Student: An arginine on a helix lies at the heart of this site on a MucR family transcriptional regulator from Methylobacterium. The binder is an antibody Fv.

The target is: MDDQTASSQIDFVGLTAELVSAYIANNSIPASELPALMANVHAAIKGLTGTPSPETAKPEKATPAQIRKSITPDALISFEDGRLYKTLRRHLRLRGLSPEAYREKWGLPFDYPMTVDFR

The starting design is: VH: QVQLQQSGPRLVRPSQTLSLTCAISGDSVSTSAVAWSWIRQSPSRGLEWLGRTTYYYRWINDYAVSVKSRITVNPDTSRNQFTLQLNSVTPEDTALYYCARDLGNTPDTSDTLEYWGQGTLVTVSS VL: QSALTQPASVSGSPGQSITISCTGTSSSDLGNTFVSWYQQHPDKAPKVLLYENSERPSGVSSRFSGSKSGNTASLTISGLQAEDQADYHCSSEGNSNDLVFGGGTKLTVL

Predicted structure:
Amino acid sequence: MDDQTASSQIDFVGLTAELVSAYIANNSIPASELPALMANVHAAIKGLTGTPSPETAKPEKATPAQIRKSITPDALISFEDGRLYKTLRRHLRLRGLSPEAYREKWGLPFDYPMTVDFR
Amino acid sequence: QVQLQQSGPRLVRPSQTLSLTCAISGDSVSTSAVAWSWIRQSPSRGLEWLGRTTYYYRWINDYAVSVKSRITVNPDTSRNQFTLQLNSVTPEDTALYYCARDLGNTPDTSDTLEYWGQGTLVTVSS
Amino acid sequence: QSALTQPASVSGSPGQSITISCTGTSSSDLGNTFVSWYQQHPDKAPKVLLYENSERPSGVSSRFSGSKSGNTASLTISGLQAEDQADYHCSSEGNSNDLVFGGGTKLTVL
């Protein structure tokens, strides 16, 4: 069985850490936002290989039960991060998704809400 | 408290580039998730949002379809300001221009313009 | 041409209540957006009156209230006062990662 070494397999985690470290040396970000930066850089580096990642090639679509559960009286639960939002539009915009792309990605109804309606 | 101070020329010739600057005090242009917008106002079109720049792990720019081919909004972190560049202007670009900061600094807030600059009337004519 | 439709003008007498409507066009869906309202006095920048359909920022009188039903948002000003004479603008999040404004409504206090 072949031994995996750094020279025979690209160390995406190591490259990501190196690039992010270089970036934050001259750019401020809140610590709470570092995980998203690391994930984005990691995905970008992997994309340069031209090979889609097997575990992220296609997320499973949301089930009808998950869709219903994601809509609460006071918030929407994002399928992107599992967090609560009063409006998804800003959250999705900051992730580079349109409402339509988000609905398509997760198999949501065309009328899936982008905002909670409260007064 | 956040304050926005605008500067730039008030007369621009047709076909040239309109450039305006918005200096920020009381906040940073790179505050995470905060959007910095340009808006203009004219009697014929009312208020018209033009575009914004937002820092969220990277710089994200959004532009109104009506000006998308001609507009650039640039942050300048070293001077704590952001700029509007509108290329190939015509007399129809004559308007009162505002810069603005949105209401919140997290992804779960609305895109509402809470802080506004003083306004800069720009005339485009020969 | 505005993405949101507002009446060009409304008027009322002191003490009365008035309502300004904001209706989405084919390029907007107010039922699925947050609406903001701005007050603008002559020669001044707009000021936020309401955000998230009906929330008032600190310092905004409870005489200003908002609602949204279907594709129409409403700003209601109760107990009308002379200083309420101004232009009123609605705005919403657009479908192309943009912000859109109504054409504005001039309120005259008689």

How does the antibody meet that arginine?

Tutor: That is R90, which forms salt bridges with H:D102 and H:D111. H: and L: mark the heavy and light chains, target residues have no prefix, and numbering is sequential along each chain. Every structure and outcome here is computed, and none has been measured.

Student: What does the first trial, H:T106S in CDR-H3, do?

Tutor: It is predicted to improve binding and becomes the running best. Serine drops a methyl group but keeps the backbone hydrogen bond to R90. H:T109 gains a hydrogen bond to R90, perhaps because the loop settles differently, while L:F34 loses contact with F118.

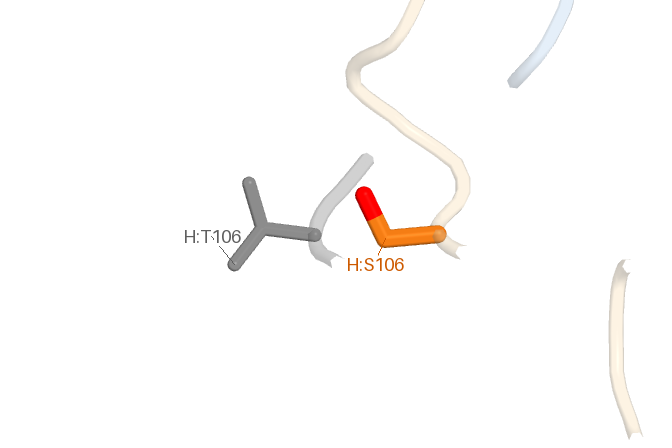
H:T106S is shown with no target residue near enough to draw; close-ups colour old side chains gray, new ones orange and target residues blue. Only one of the repeated predictions is pictured each time, with dashes for its possible hydrogen bonds; the text goes by what most predictions agree on, which may be fewer bonds.

Student: What about H:D102Q with L:E52Y?

Tutor: Predicted binding is greatly reduced. The original acids pair with R90 and K86, respectively, and both replacements are neutral. No reliable pose emerges, so blaming the lost salt bridges is an inference.

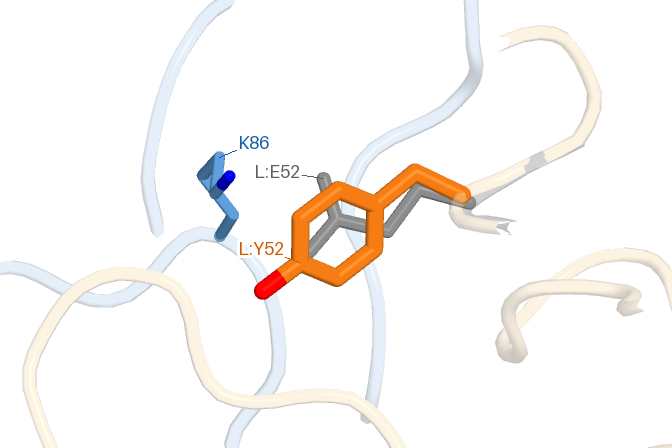
L:E52Y is overlaid on the earlier pose beside K86.

Student: And H:P107H?

Tutor: This is expected to be a much weaker binder. Proline rests against H91 and L94, and its backbone hydrogen-bonds to that of H91. The variant cannot be placed confidently; histidine may be too bulky, or may loosen the loop.

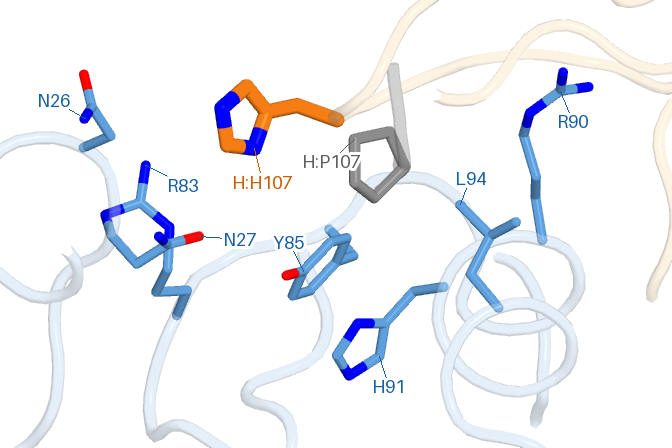
H:P107H is overlaid on the earlier pose near Y85, R90, H91 and L94.

Student: How does H:R58K in CDR-H2 fare?

Tutor: Predicted binding is essentially unchanged, and the mutation is not kept. Arginine only grazes L94, R95 and G96, and lysine makes no lasting contact, so little seems to be at stake.

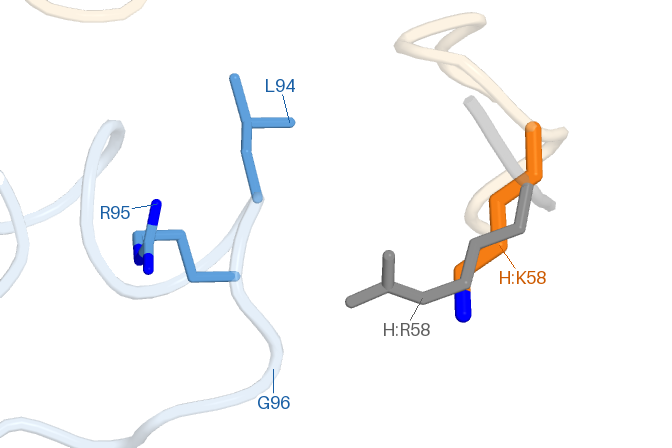
H:R58K appears with L94, R95 and G96.

Student: What happens with H:D102Q alone?

Tutor: It is predicted to impair binding. Glutamine cannot replace the salt bridge to R90, and the pose becomes uncertain. The earlier pair fares worse still, suggesting that L:E52Y carries its own cost.

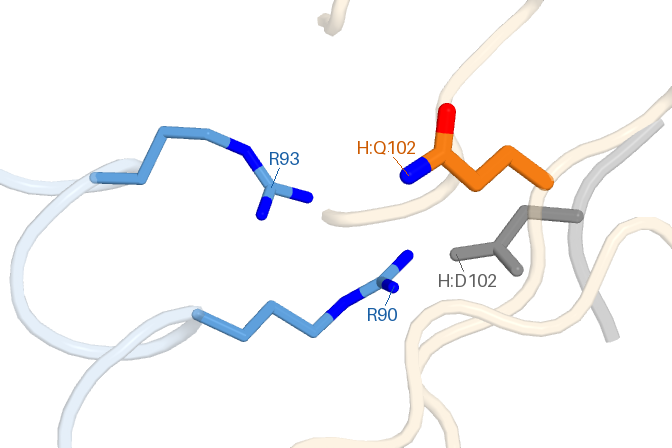
H:D102Q is overlaid on the earlier pose near R90 and R93.

Student: Suppose H:A33D is combined with L:S54N?

Tutor: The pair is predicted to destabilize the complex. H:D33 keeps its backbone hydrogen bond to R90 and adds a salt bridge, while L:N54 merely brushes R119. However, H:P107 loses its hold on H91 and L94, which may outweigh the new charge pair.

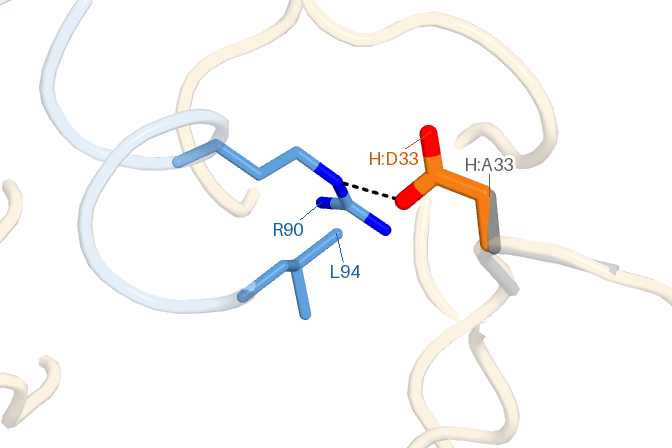
H:A33D appears with R90 and L94, the old binder overlaid on the new pose.

Student: And H:G104K with L:S54T?

Tutor: Predicted binding is reduced. The antibody sits differently: glycine's backbone bond to R90 gives way to lysine lying against R83 and hydrogen-bonding to the L84 backbone. Neither L:S54 nor L:T54 makes a steady contact, so the long, positive lysine is the likelier cause.

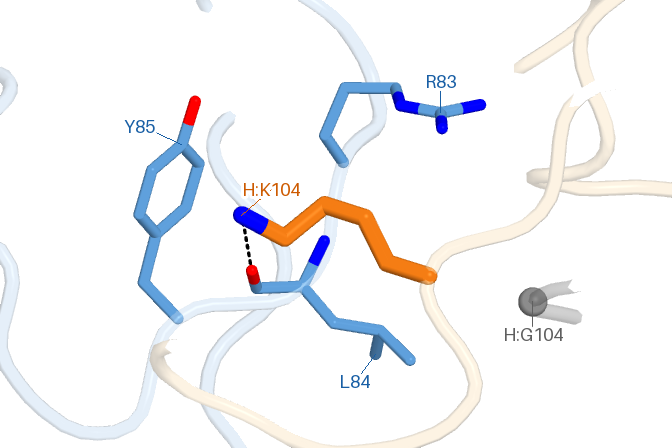
H:G104K appears with R83, L84 and Y85, the old binder overlaid on the new pose.

Student: What comes of H:R52I plus H:Y56M?

Tutor: They are predicted to be very harmful. H:R52 lies against R93 despite their like charges, and H:Y56 covers L94. Losing that packing may cost more than removing the repulsion gains, but there is no dependable pose, and the two effects cannot be separated.

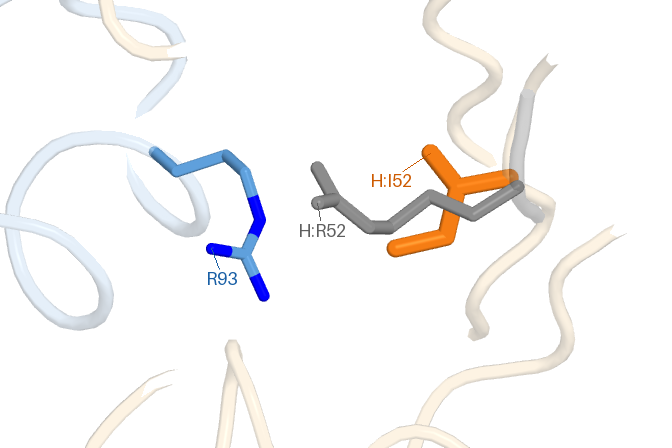
H:R52I is overlaid on the earlier pose beside R93.

Student: What does L:S54N do by itself?

Tutor: It is predicted to be harmless, but is not retained. Neither side chain holds the target steadily; elsewhere, L:F34 regains F118 and L:N95 loses its hydrogen bond to R89. This points to H:A33D as the liability in the earlier pairing.

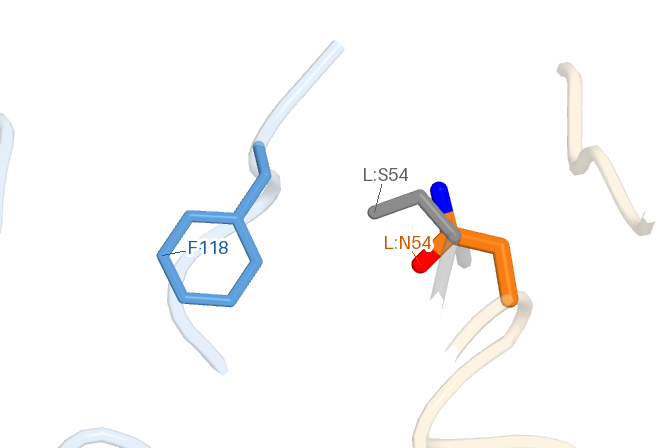
L:S54N appears with F118.

Student: How about H:T54F?

Tutor: It is predicted to destabilize the complex severely. Threonine fits against L94, and the phenylalanine variant finds no convincing pose. A large ring probably lacks room, even beside a hydrophobic partner.

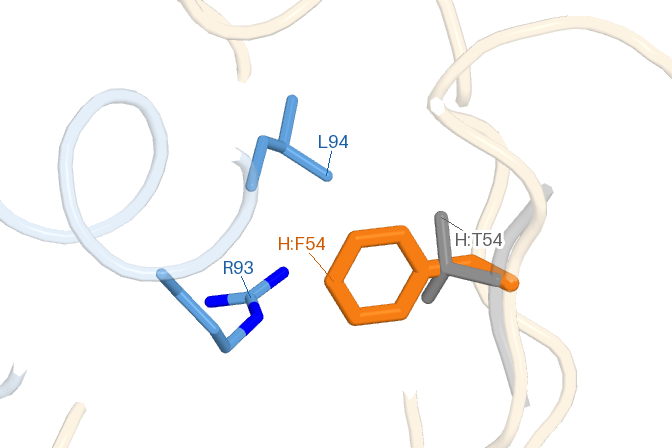
H:T54F is overlaid on the earlier pose near R93 and L94.

Student: And H:A33V with H:A35D, in CDR-H1?

Tutor: This is expected to be a stronger binder, and both mutations join H:T106S in the running best. Valine keeps the backbone bond to R90 and reaches L94. Where H:A35 hardly meets R90, aspartate forms salt bridges with R90 and R93. H:D108 also gains a hydrogen bond to T87, though some contacts go, including H:T54 against L94. Either mutation, or both, may be responsible.

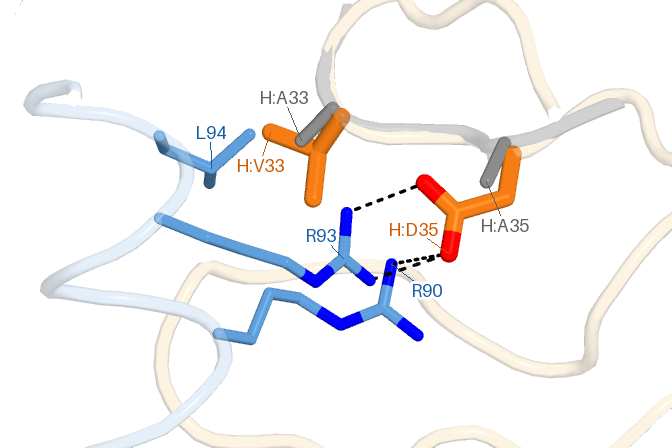
H:A33V and H:A35D appear with R90, R93 and L94, the old binder overlaid on the new pose.

Student: What does L:E52I do in CDR-L2?

Tutor: Predicted binding is reduced. Isoleucine trades the K86 salt bridge for hydrophobic contact with F118, the pose shifts, and H:P107 leaves H91 and L94. As with tyrosine here, the missing charge seems to matter.

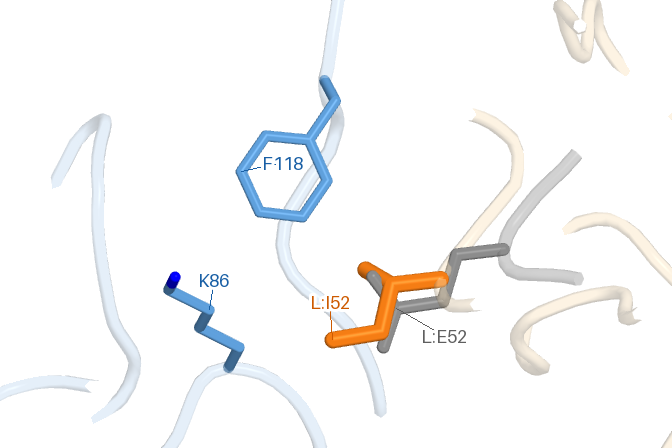
L:E52I appears with K86 and F118.

Student: And H:D108L together with L:N95Y?

Tutor: The combination is predicted to be harmful. Leucine still meets Y85 but loses aspartate's hydrogen bonds to the K86 and T87 backbone. Tyrosine gives up only faint contacts with P99 and E100. In the shifted pose L:D29 pairs with R89, but H:P107 loses H91 and L94. The lost hydrogen bonds are a plausible cause.

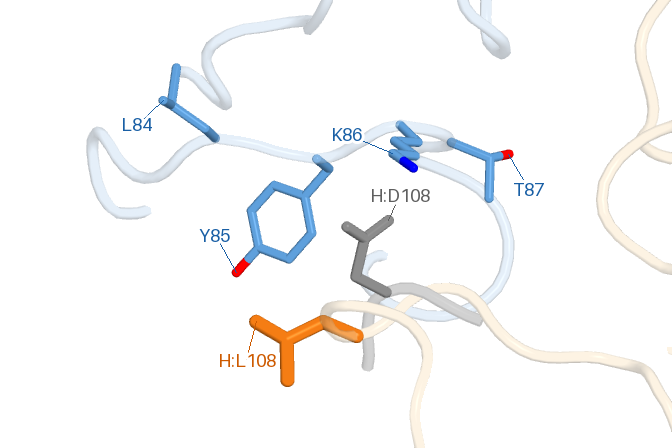
H:D108L appears with L84, Y85, K86 and T87.

Student: What about H:V33Y and H:S110Y?

Tutor: The result is expected to be a weaker binder. H:Y33 preserves valine's contacts, but H:Y110 loses serine's backbone bond to R90 and only skims T87. H:P107 slides from H91 and L94 onto Y85, perhaps displaced by the added bulk of either ring.

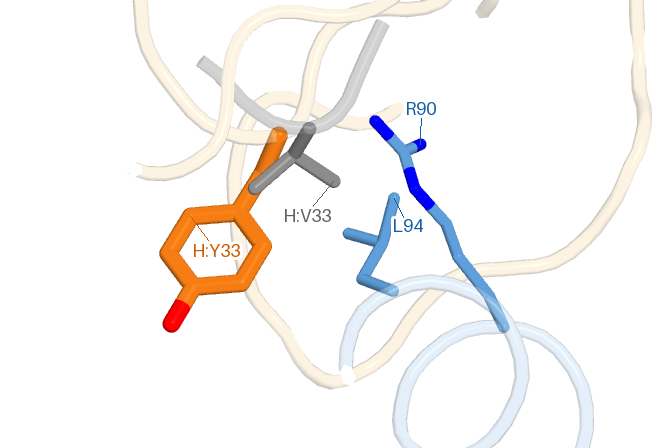
H:V33Y appears with R90 and L94.

Student: How do L:G31S and L:N32D fare in CDR-L1?

Tutor: They are predicted to stabilize the complex, and both enter the running best. Aspartate keeps asparagine's contacts with R89, P113, M114 and T115 while adding salt bridges to R89 and R103. L:E55 also pairs with R119. Serine just exchanges a glancing contact with T115 for one with D117, so the new charge is the likelier contributor, though it is not tried alone.

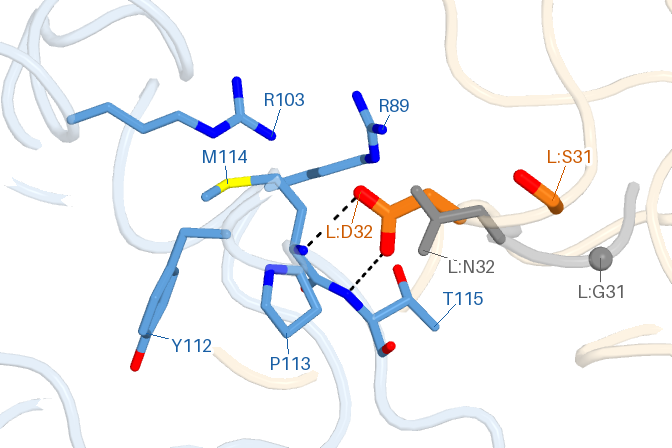
L:N32D and L:G31S appear with R89, R103, P113, M114 and T115.

Student: And H:R58I with H:D111F?

Tutor: Predicted binding is about the same, so the running best stays. Isoleucine loses only a faint touch on L94. Phenylalanine replaces the salt bridges to R90 and R93 with packing against both, which may compensate, since aromatic rings pair well with arginine. The H:P107 bond to H91 and the L:E55 bridge also disappear.

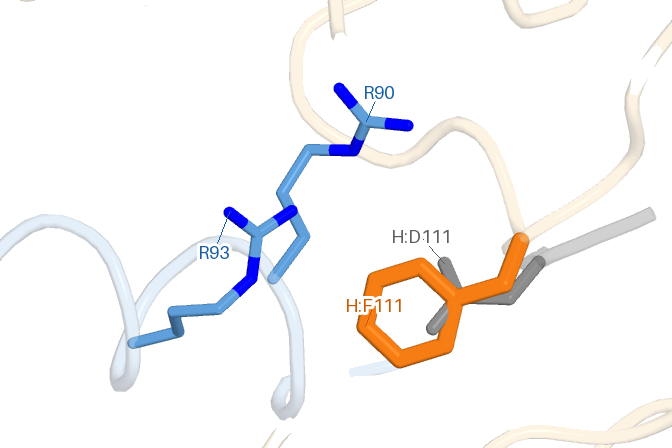
H:D111F appears with R90 and R93.

Student: What about H:Y57E with L:E93D?

Tutor: The pair is predicted to be harmless, and is not carried forward. Glutamate loses tyrosine's contact with A17, while the shorter L:D93 still lies against R89. Backbone bonds from H:P107 to H91, and from H:T109 and H:S110 to R90, vanish too; the contacts do not explain why this costs so little.

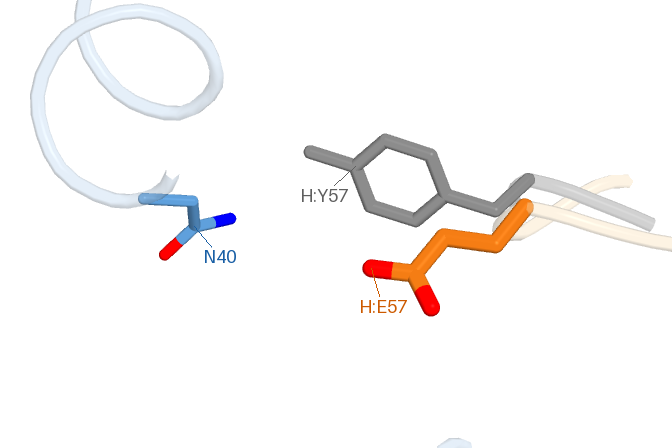
H:Y57E appears with N40, the old binder overlaid on the new pose.

Student: Which design is best overall?

Tutor: The one carrying H:A33V, H:A35D, H:T106S, L:G31S and L:N32D. It is expected to be a much stronger binder than the start, with moderate confidence in its modelled interface.

Its sequence is: VH: QVQLQQSGPRLVRPSQTLSLTCAISGDSVSTSVVDWSWIRQSPSRGLEWLGRTTYYYRWINDYAVSVKSRITVNPDTSRNQFTLQLNSVTPEDTALYYCARDLGNSPDTSDTLEYWGQGTLVTVSS VL: QSALTQPASVSGSPGQSITISCTGTSSSDLSDTFVSWYQQHPDKAPKVLLYENSERPSGVSSRFSGSKSGNTASLTISGLQAEDQADYHCSSEGNSNDLVFGGGTKLTVL

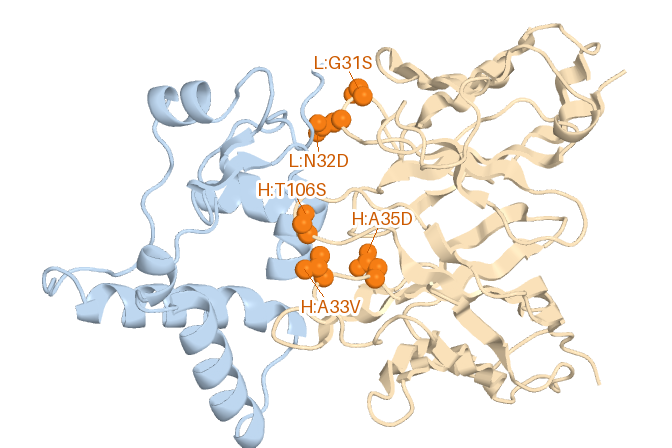
The final complex shows the target in pale blue, the binder in pale orange and side chains that differ from the start as orange spheres.

Student: So what does this target want from a binder?

Tutor: The predictions favor well-placed acids facing its basic side chains: H:D35 and H:D102 at R90, H:D35 also at R93, L:D32 at R89 and R103, and L:E52 at K86. Charge alone is not enough, since aspartate in place of H:A33 appears costly, while H:D111 can apparently give way to an aromatic ring.

They also favor compact hydrophobic side chains against L94, namely H:V33 and H:P107, along with a small H:S106 and hydrogen bonds from H:D108 to the target backbone. They argue against neutralizing H:D102 or L:E52, putting large rings at H:T54 or H:P107, and replacing H:R52 and H:Y56 together. Above all, watch the packing of H:P107 against H91 and L94: several variants with reduced predicted binding lose it, even as they gain contacts elsewhere.